# Questions at the Interface: A Nanobody and an S1 RNA-Binding Domain

The target is an S1 RNA-binding domain-containing protein from Mycoplasmatota, possibly one domain of it: MKNGDIVTGKVKSINKNYFWVDLPNDYQGVVFIQEVSDYYIKNLSEMFVLGDEIKLKVLSVSHRNKKASLSFKAIRPKYLKIPFTYKINETKNGFENLFQHAKKEVEKWRK

The starting nanobody, with both chains numbered straight through from their first residue: QVQLVESGGGLVQPGRSLRLSCAASGYTISDGFIAWYRQAPGKQRELVASIDFTGRTYYADSVKGRFTISRDNGKNTVYLQMNSLKPEDTAVYYCNVELDEYWGQGTQVTVSS

Modelled complex:
Amino acid sequence: MKNGDIVTGKVKSINKNYFWVDLPNDYQGVVFIQEVSDYYIKNLSEMFVLGDEIKLKVLSVSHRNKKASLSFKAIRPKYLKIPFTYKINETKNGFENLFQHAKKEVEKWRK
Amino acid sequence: QVQLVESGGGLVQPGRSLRLSCAASGYTISDGFIAWYRQAPGKQRELVASIDFTGRTYYADSVKGRFTISRDNGKNTVYLQMNSLKPEDTAVYYCNVELDEYWGQGTQVTVSS
């Protein structure tokens, strides 16, 4: 797992200003409220439920502590005021996979 | 064995400043998600500020612009600079390593004239 990867996290706990997820290989991730949406969010517990499996973009990782800082909005144009500002500095395939995942997630949330 | 020791609390007049310190042993601060919480008598413990291992910071609305969290990796210490203190900032302040549930014993901050 490295910066820019798309990972699936399972929601472990939800606080007022962030939530925690379990990640593969015993990693844990945090999603700050500012990484959930560019728009106002009244209550994180109304958006997320414990046990939800959510695709998230890795912003940074500490391998020694097995912890990551993650973004929900980075791959979901619905939650961005400027939806074309996200990027992946991985491989060419990584960028294409991110774009297809973001497109698919937007369609899912529109329903 | 992980220990977190808070210091720098005290009695101060409104409008003054204090700097709290959280010195860690047995834990590397630069690798952690470190937070300051506070608890006033009869109130729930609330998040004040946090800093992650990349240096990203987060602040409660009630302290934005007045408090600054920082760390010194060489001293393995996290700081909370508290400026323009108000009576409503009176509380016991705790540092915490999030998810690992390591807590300090707290330091009292009292703001009164």

Every structure and every outcome below is computed by a structure prediction model; no assay has measured any of them.

## 1. T to G at position 54

Q: Position 54 is in CDR2, the second binding loop. Is it true that T to G here would leave binding to the target unaffected?

A: No, predicted binding rises, and by a large margin. The starting design has no reliable modelled placement on the target, so there are no earlier contacts to compare. With G54 a trustworthy complex appears, and G54 lies lightly against the target's S60. Glycine has no side chain, so it may simply need less room there. G54 is carried forward into the baseline.

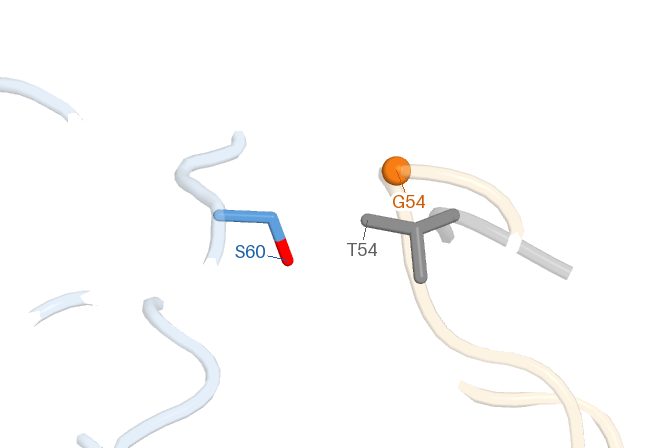
T to G at position 54, with the old side chain in gray, the new one in orange and the target's S60 in blue. Dashes in these pictures mark polar contacts in a single prediction; only those that persist from model to model count as bonds in the text.

## 2. G to A at position 32

Q: Position 32 is in CDR1, the first binding loop. Verdict on G to A?

A: Detrimental, by prediction. G32 lightly touches the target's N65, while A32 lightly touches R64 instead. The larger differences are next door: the binder's F33 loses its packing on the target's W20 and V30, and D31 loses a backbone hydrogen bond to N65. T28 gains one to R64. The added methyl group may disturb how the loop settles. The baseline keeps G32.

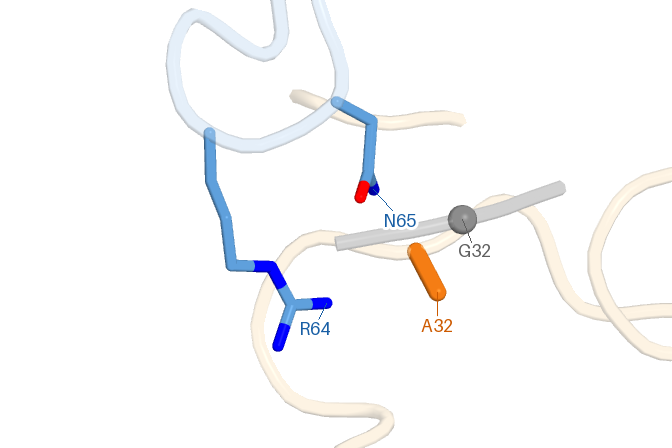
G to A at position 32, with the target's R64 and N65.

## 3. F to R at position 33, with F to W at position 53

Q: One change is in CDR1, the other in CDR2. Say whether the pair hurts or helps the binder's binding to the target.

A: It hurts, and the predicted loss is large. In the baseline, F33 packs on the target's W20, V30, F32 and S69, while F53 packs on S60, V61, S62, K67 and A68. The variant has no dependable modelled pose, so neither new residue has contacts to read. A charged arginine probably suits the greasy surface around W20, V30 and F32 poorly, but the pair cannot be split into separate effects. The baseline stands.

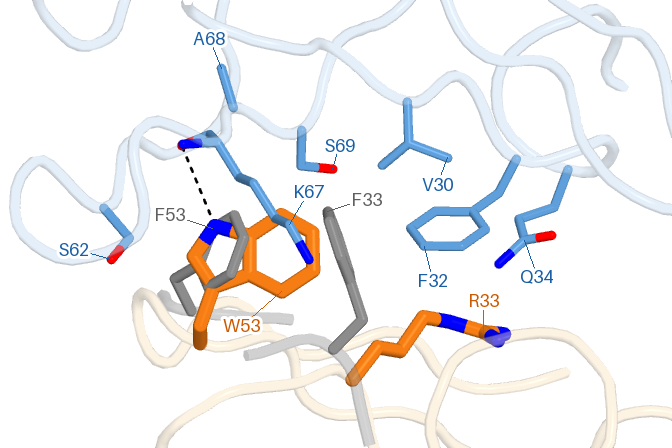
F to R at position 33 and F to W at position 53, with the target's V30, F32, Q34, S62, K67, A68 and S69.

## 4. F to L at position 33, with T to A at position 57

Q: CDR1 and CDR2 again. Is it true that these two changes would leave binding to the target unaffected?

A: No, binding is predicted to rise. L33 packs only on the target's V30, fewer partners than F33 had. Position 57 has no steady contact before or after. Elsewhere in CDR1, Y27 gains a hydrogen bond to N65, and D31 gains one to S62 and packs on R64. Leucine stays hydrophobic but is smaller than phenylalanine, which may let the loop sit better. The two changes are not tested apart, so neither earns the credit alone. Both L33 and A57 join the baseline.

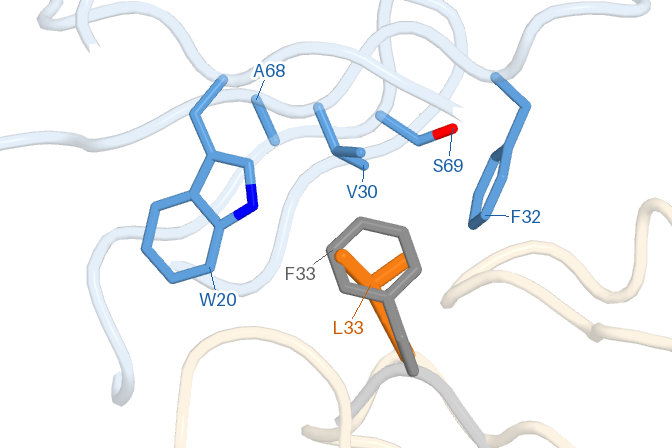
F to L at position 33, with the target's W20, V30, F32, A68 and S69.

## 5. D to V at position 31, with E to P at position 101

Q: Position 31 is in CDR1 and position 101 is in CDR3, the third binding loop. Verdict on the pair?

A: Detrimental, with a large predicted drop. D31 has a salt bridge with the target's R64, packs on it, and hydrogen-bonds to S62 and, through its backbone, to N65. V31 keeps the backbone bond and packs on N65, but the rest goes. Valine has no charge to offer R64, a likely part of the loss. Position 101 makes no steady contact either way, so the contacts cannot show what proline contributes. D31 and E101 stay.

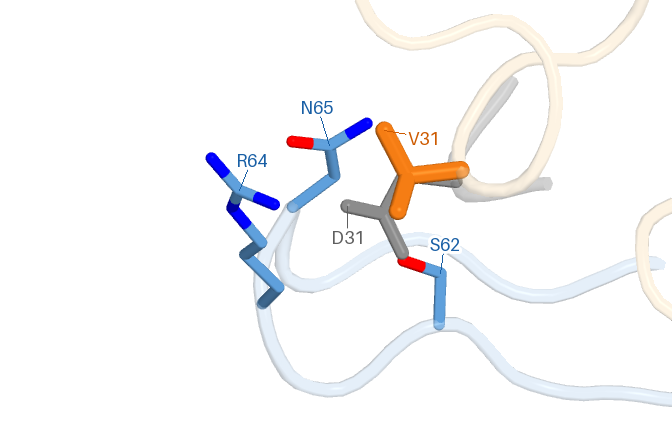
D to V at position 31, with the target's S62, R64 and N65.

## 6. D to W at position 31

Q: The same CDR1 position, now changed alone. Say whether D to W hurts or helps the binder's binding to the target.

A: It hurts, according to the model. W31 still packs on the target's R64, and its backbone hydrogen-bonds to S62 and N65. What disappears is the salt bridge with R64, along with the side chain's bond to S62. Tryptophan is large but uncharged, so bulk probably does not replace the negative charge facing R64. D31 remains in the baseline.

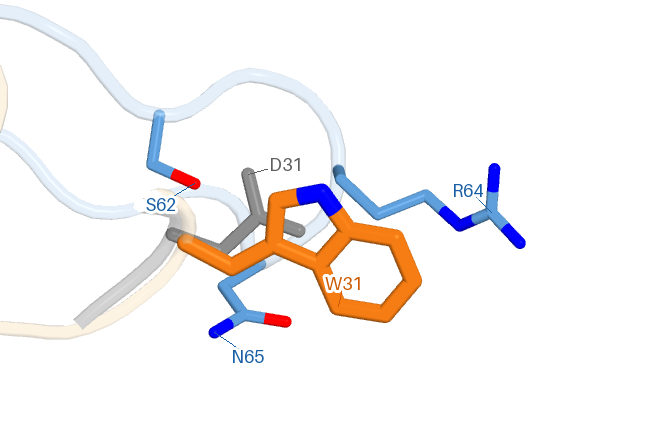
D to W at position 31, with the target's S62, R64 and N65.

## 7. G to A at position 32

Q: This CDR1 change returns, now on a baseline with L33 and A57. Is it true that it would leave binding to the target unaffected?

A: No, predicted binding rises. Position 32 itself has no steady contact before or after. Around it, L33 gains packing on the target's W20, T28 gains a backbone hydrogen bond to R64, and D31 gains one to S62. In exchange, D31 loses its packing on R64 and its backbone bond to N65, and E98 loses a hydrogen bond to Y18. Perhaps the smaller L33 leaves room for the methyl group that F33 did not, though position 57 differs too. A32 is carried forward.

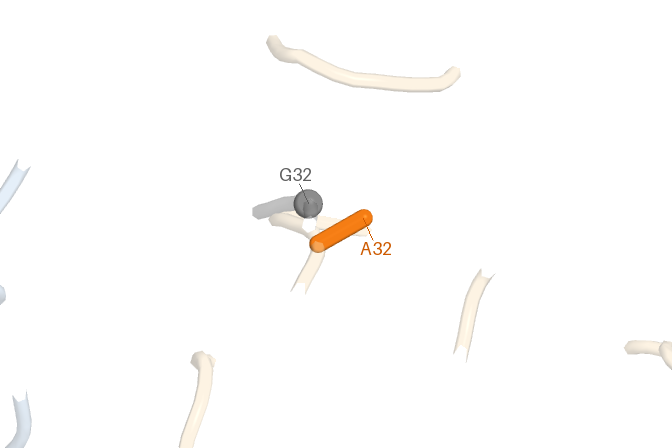
G to A at position 32, where no target residue is close enough to be drawn.

## 8. D to G at position 31, with L to D at position 99

Q: One change is in CDR1, one in CDR3. Verdict?

A: Detrimental, and the expected loss is large. D31 gives up its salt bridge with the target's R64 and its hydrogen bonds to S62; G31 only grazes S62, R64 and N65. L99 packs on Y18, W20 and F32, whereas D99 reaches Y18 and W20, with hydrogen bonds to both, and loses F32. L33 also stops packing on V30, and D100 loses its bond to Y18. A charge among those aromatic residues is probably costly, but the two changes share the result. The baseline is unchanged.

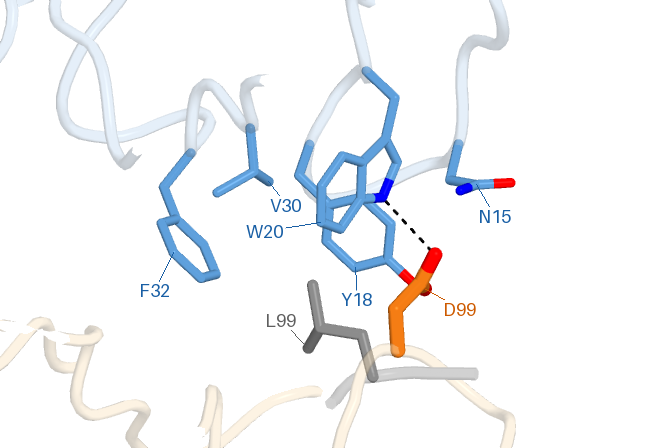
L to D at position 99, with the target's N15, Y18, W20, V30 and F32.

## 9. S to R at position 50

Q: Position 50 is in CDR2. Say whether S to R hurts or helps the binder's binding to the target.

A: It hurts, with a large predicted drop, even though R50 keeps the packing on the target's F32 and adds a hydrogen bond to Q34. The whole binder shifts in the model. D31 loses its hydrogen bonds to S62, T28 loses its backbone bond to R64, and F53 now packs on W20 and V30. Arginine is much larger than serine, so it may push the binder out of its earlier seat. S50 stays.

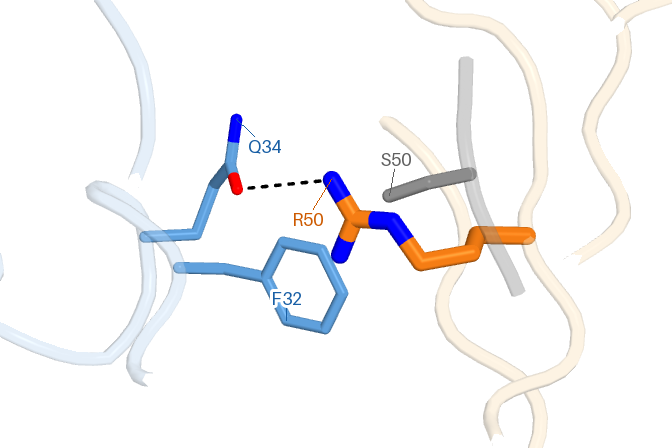
S to R at position 50, with the target's F32 and Q34.

## 10. F to M at position 53, with L to V at position 99

Q: A CDR2 change and a CDR3 change, both between hydrophobic residues. Is it true that they would leave binding to the target unaffected?

A: No, binding is predicted to drop. M53 keeps most of F53's packing, on the target's S60, V61, S62, K67 and A68, and loses S69. V99 still packs on Y18, W20 and F32, and adds V30. The losses lie elsewhere: L33 no longer packs on W20 or V30, and the framework's L47 leaves N17. Side chains of another shape may fill the surface less well, but the pair hides which one matters. F53 and L99 stay.

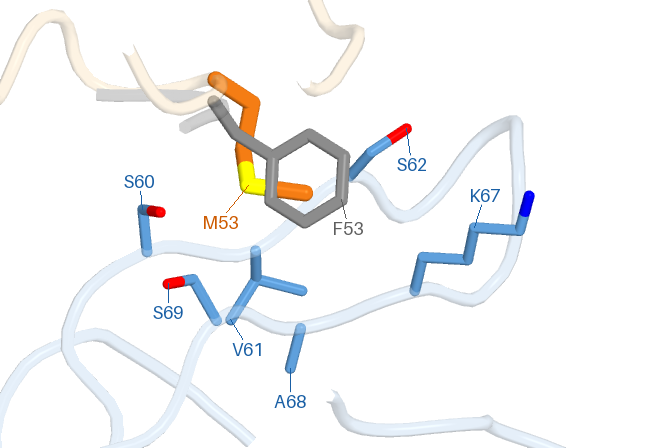
F to M at position 53, with the target's S60, V61, S62, K67, A68 and S69.

## 11. D to L at position 52, with Y to P at position 59

Q: Both positions are in CDR2. Verdict?

A: Detrimental, by a large predicted margin. D52 hydrogen-bonds to the target's S60 and S69; L52 packs on F32 and S69 without those bonds. Y59 has a backbone hydrogen bond to Q34, while P59 merely brushes it. R56 gains a salt bridge with E35, yet the total still falls. Proline has no backbone NH and is rigid, which may disturb the loop, but leucine's share is unknown. D52 and Y59 stay.

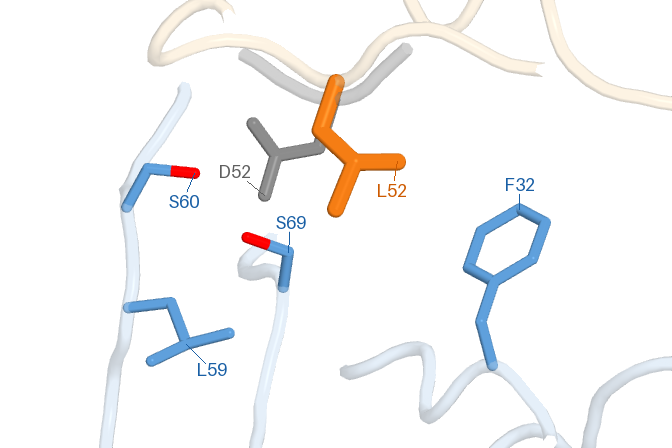
D to L at position 52, with the target's F32, L59, S60 and S69.

## 12. D to W at position 100

Q: Position 100 is in CDR3. Say whether D to W hurts or helps the binder's binding to the target.

A: It hurts, in the model's estimate. D100 hydrogen-bonds to the target's Y18, and W100 finds no steady partner. L33 also loses its packing on W20 and V30. Tryptophan is far bulkier than aspartate and may crowd the neighboring contacts. D100 stays.

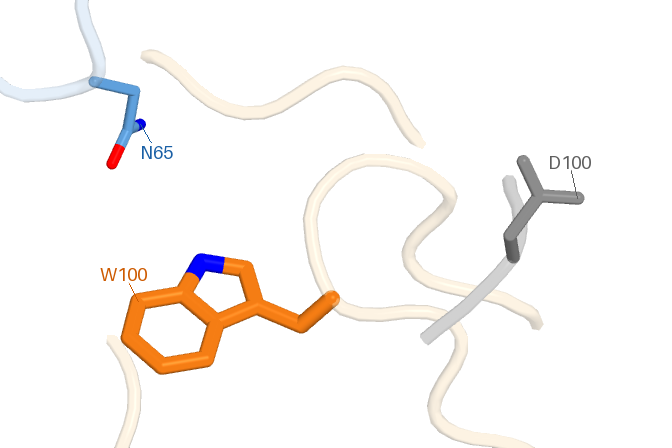
D to W at position 100, with the old binder laid onto the new pose and the target's N65 drawn.

## 13. D to L at position 52, with L to W at position 99

Q: D to L in CDR2 comes back with a new partner in CDR3. Is it true that this pair would leave binding to the target unaffected?

A: No, predicted binding drops sharply. The baseline has D52 bonded to the target's S60 and S69, and L99 packed on Y18, W20 and F32. The variant yields no pose worth trusting, so its contacts cannot be read. Tryptophan may be too large for the space leucine fills, but L52 is present as well, and the blame stays shared. The baseline holds.

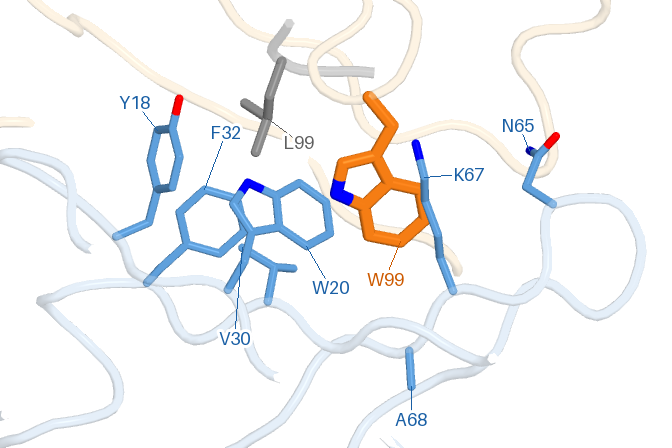
L to W at position 99, with the variant laid onto the earlier design's pose and the target's Y18, W20, V30, F32, N65, K67 and A68.

## 14. I to L at position 29

Q: Position 29 is in CDR1. Verdict on I to L?

A: Neutral, as predicted. Neither residue has a steady contact with the target. Leucine and isoleucine are alike in size and greasiness, which fits the result. Even so, D31 loses its side-chain hydrogen bond to S62, and L33 loses its packing on W20 and V30; the contacts do not explain why that costs so little. I29 stays.

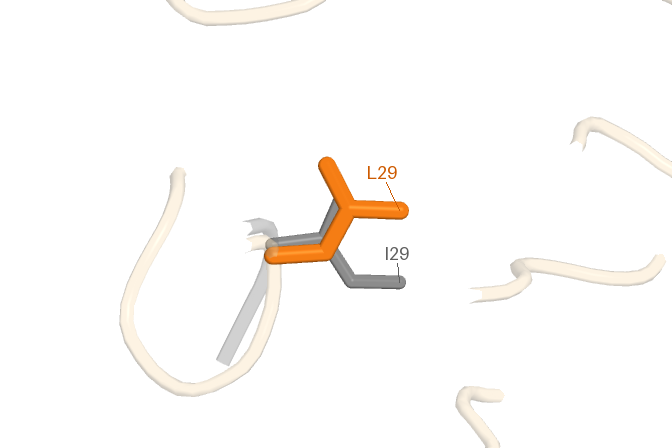
I to L at position 29, where no target residue is close enough to be drawn.

## 15. T to R at position 28, with D to T at position 52

Q: One change is in CDR1, one in CDR2. Say whether the pair hurts or helps the binder's binding to the target.

A: Neither; the prediction is about level. T28 has a backbone hydrogen bond to the target's R64, while R28 puts a like charge near it. T52 gives up D52's bonds to S60 and S69 but packs on F32 and S69. D31 and G54 each lose a hydrogen bond, to S62 and S60, and L33 leaves F32. Meanwhile D31 gains a backbone bond to N65, and R56 a salt bridge with E35. These gains may offset the losses. The baseline keeps T28 and D52.

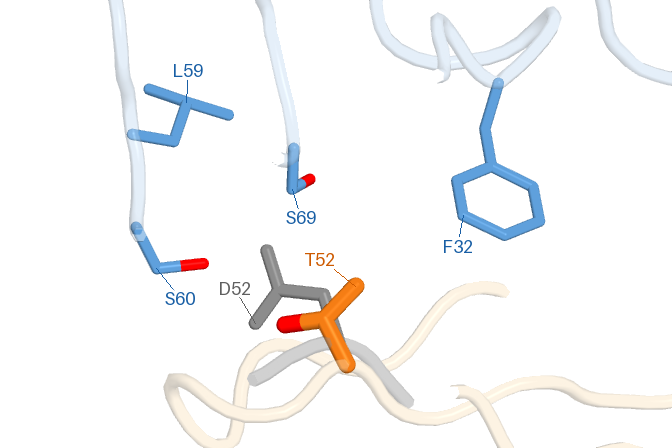
D to T at position 52, with the target's F32, L59, S60 and S69.

## 16. L to R at position 33

Q: Here the CDR1 position changes alone. Is it true that L to R would leave binding to the target unaffected?

A: No, binding is predicted to drop by a large margin. L33 packs on the target's W20, V30 and F32. With R33 the model cannot settle on a credible pose. A positive charge is likely a poor match for that hydrophobic patch. L33 stays.

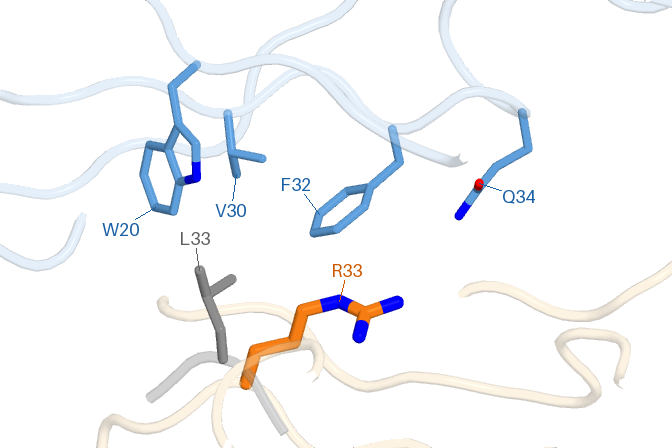
L to R at position 33, with the target's W20, V30, F32 and Q34.

## 17. Y to I at position 27

Q: Position 27 is near the start of CDR1. Verdict on Y to I?

A: Neutral, by prediction. Y27 only skims the target's R64 and N65, and I27 has no steady contact. L33 loses its packing on F32, while D31 gains a backbone hydrogen bond to N65. With so little resting on Y27, there is probably little to lose. Y27 stays.

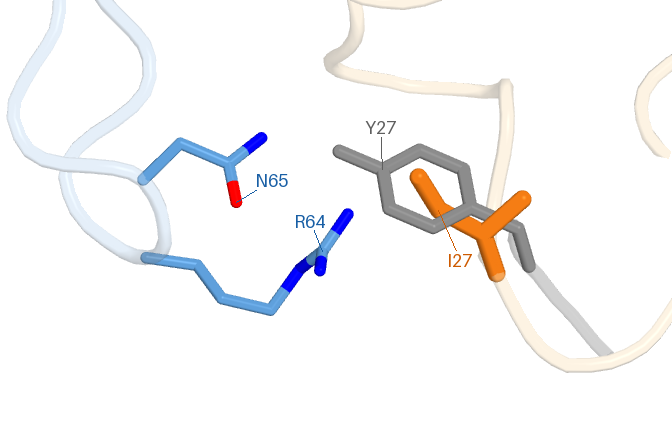
Y to I at position 27, with the target's R64 and N65.

## The design that stands at the end

The best design is the baseline from variant 7, carrying G54, L33, A57 and A32. It is predicted to bind far better than the start: QVQLVESGGGLVQPGRSLRLSCAASGYTISDALIAWYRQAPGKQRELVASIDFGGRAYYADSVKGRFTISRDNGKNTVYLQMNSLKPEDTAVYYCNVELDEYWGQGTQVTVSS

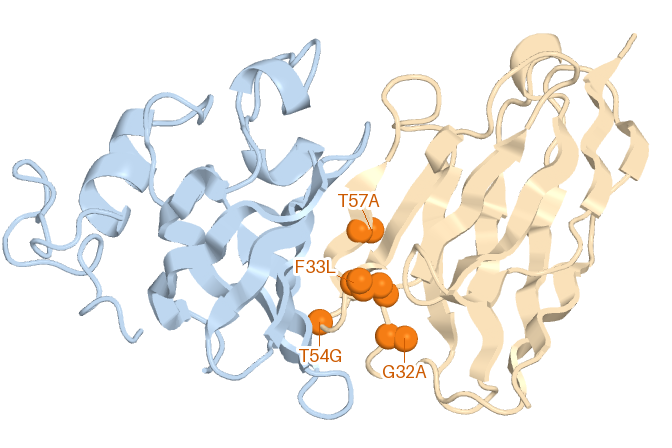
The whole final complex, target in pale blue and binder in pale orange, with the side chains that differ from the start as orange spheres.

## What this target wants from a binder

The predictions favor a hydrophobic core facing the target's Y18, W20, V30 and F32. Position 33 wants an uncharged, greasy side chain: arginine alone is predicted to ruin it, and leucine sits in the best design, though it arrived together with A57. Position 99 appears to want leucine, and position 53 phenylalanine, but every replacement there came with a partner, so those preferences are tentative.

Around that core, charge and polarity matter. Position 31 favors aspartate opposite the target's R64; tryptophan alone is predicted to weaken binding. Position 100 favors aspartate, which bonds to Y18, over tryptophan. E98 pairs with K67 and Y58 contacts F32, Q34 and E35, but neither was varied.

Size counts too. Position 50 favors small serine over arginine, and position 54 favors glycine. Alanine at position 32 helps only in the later background, so context decides. Positions 27 and 29 tolerate the changes tried. At position 52, threonine is tolerated alongside R28, while leucine appears only in poor pairs and remains unresolved.

What the predictions advise against is arginine at positions 33 or 50, and loss of the negative charge at position 31.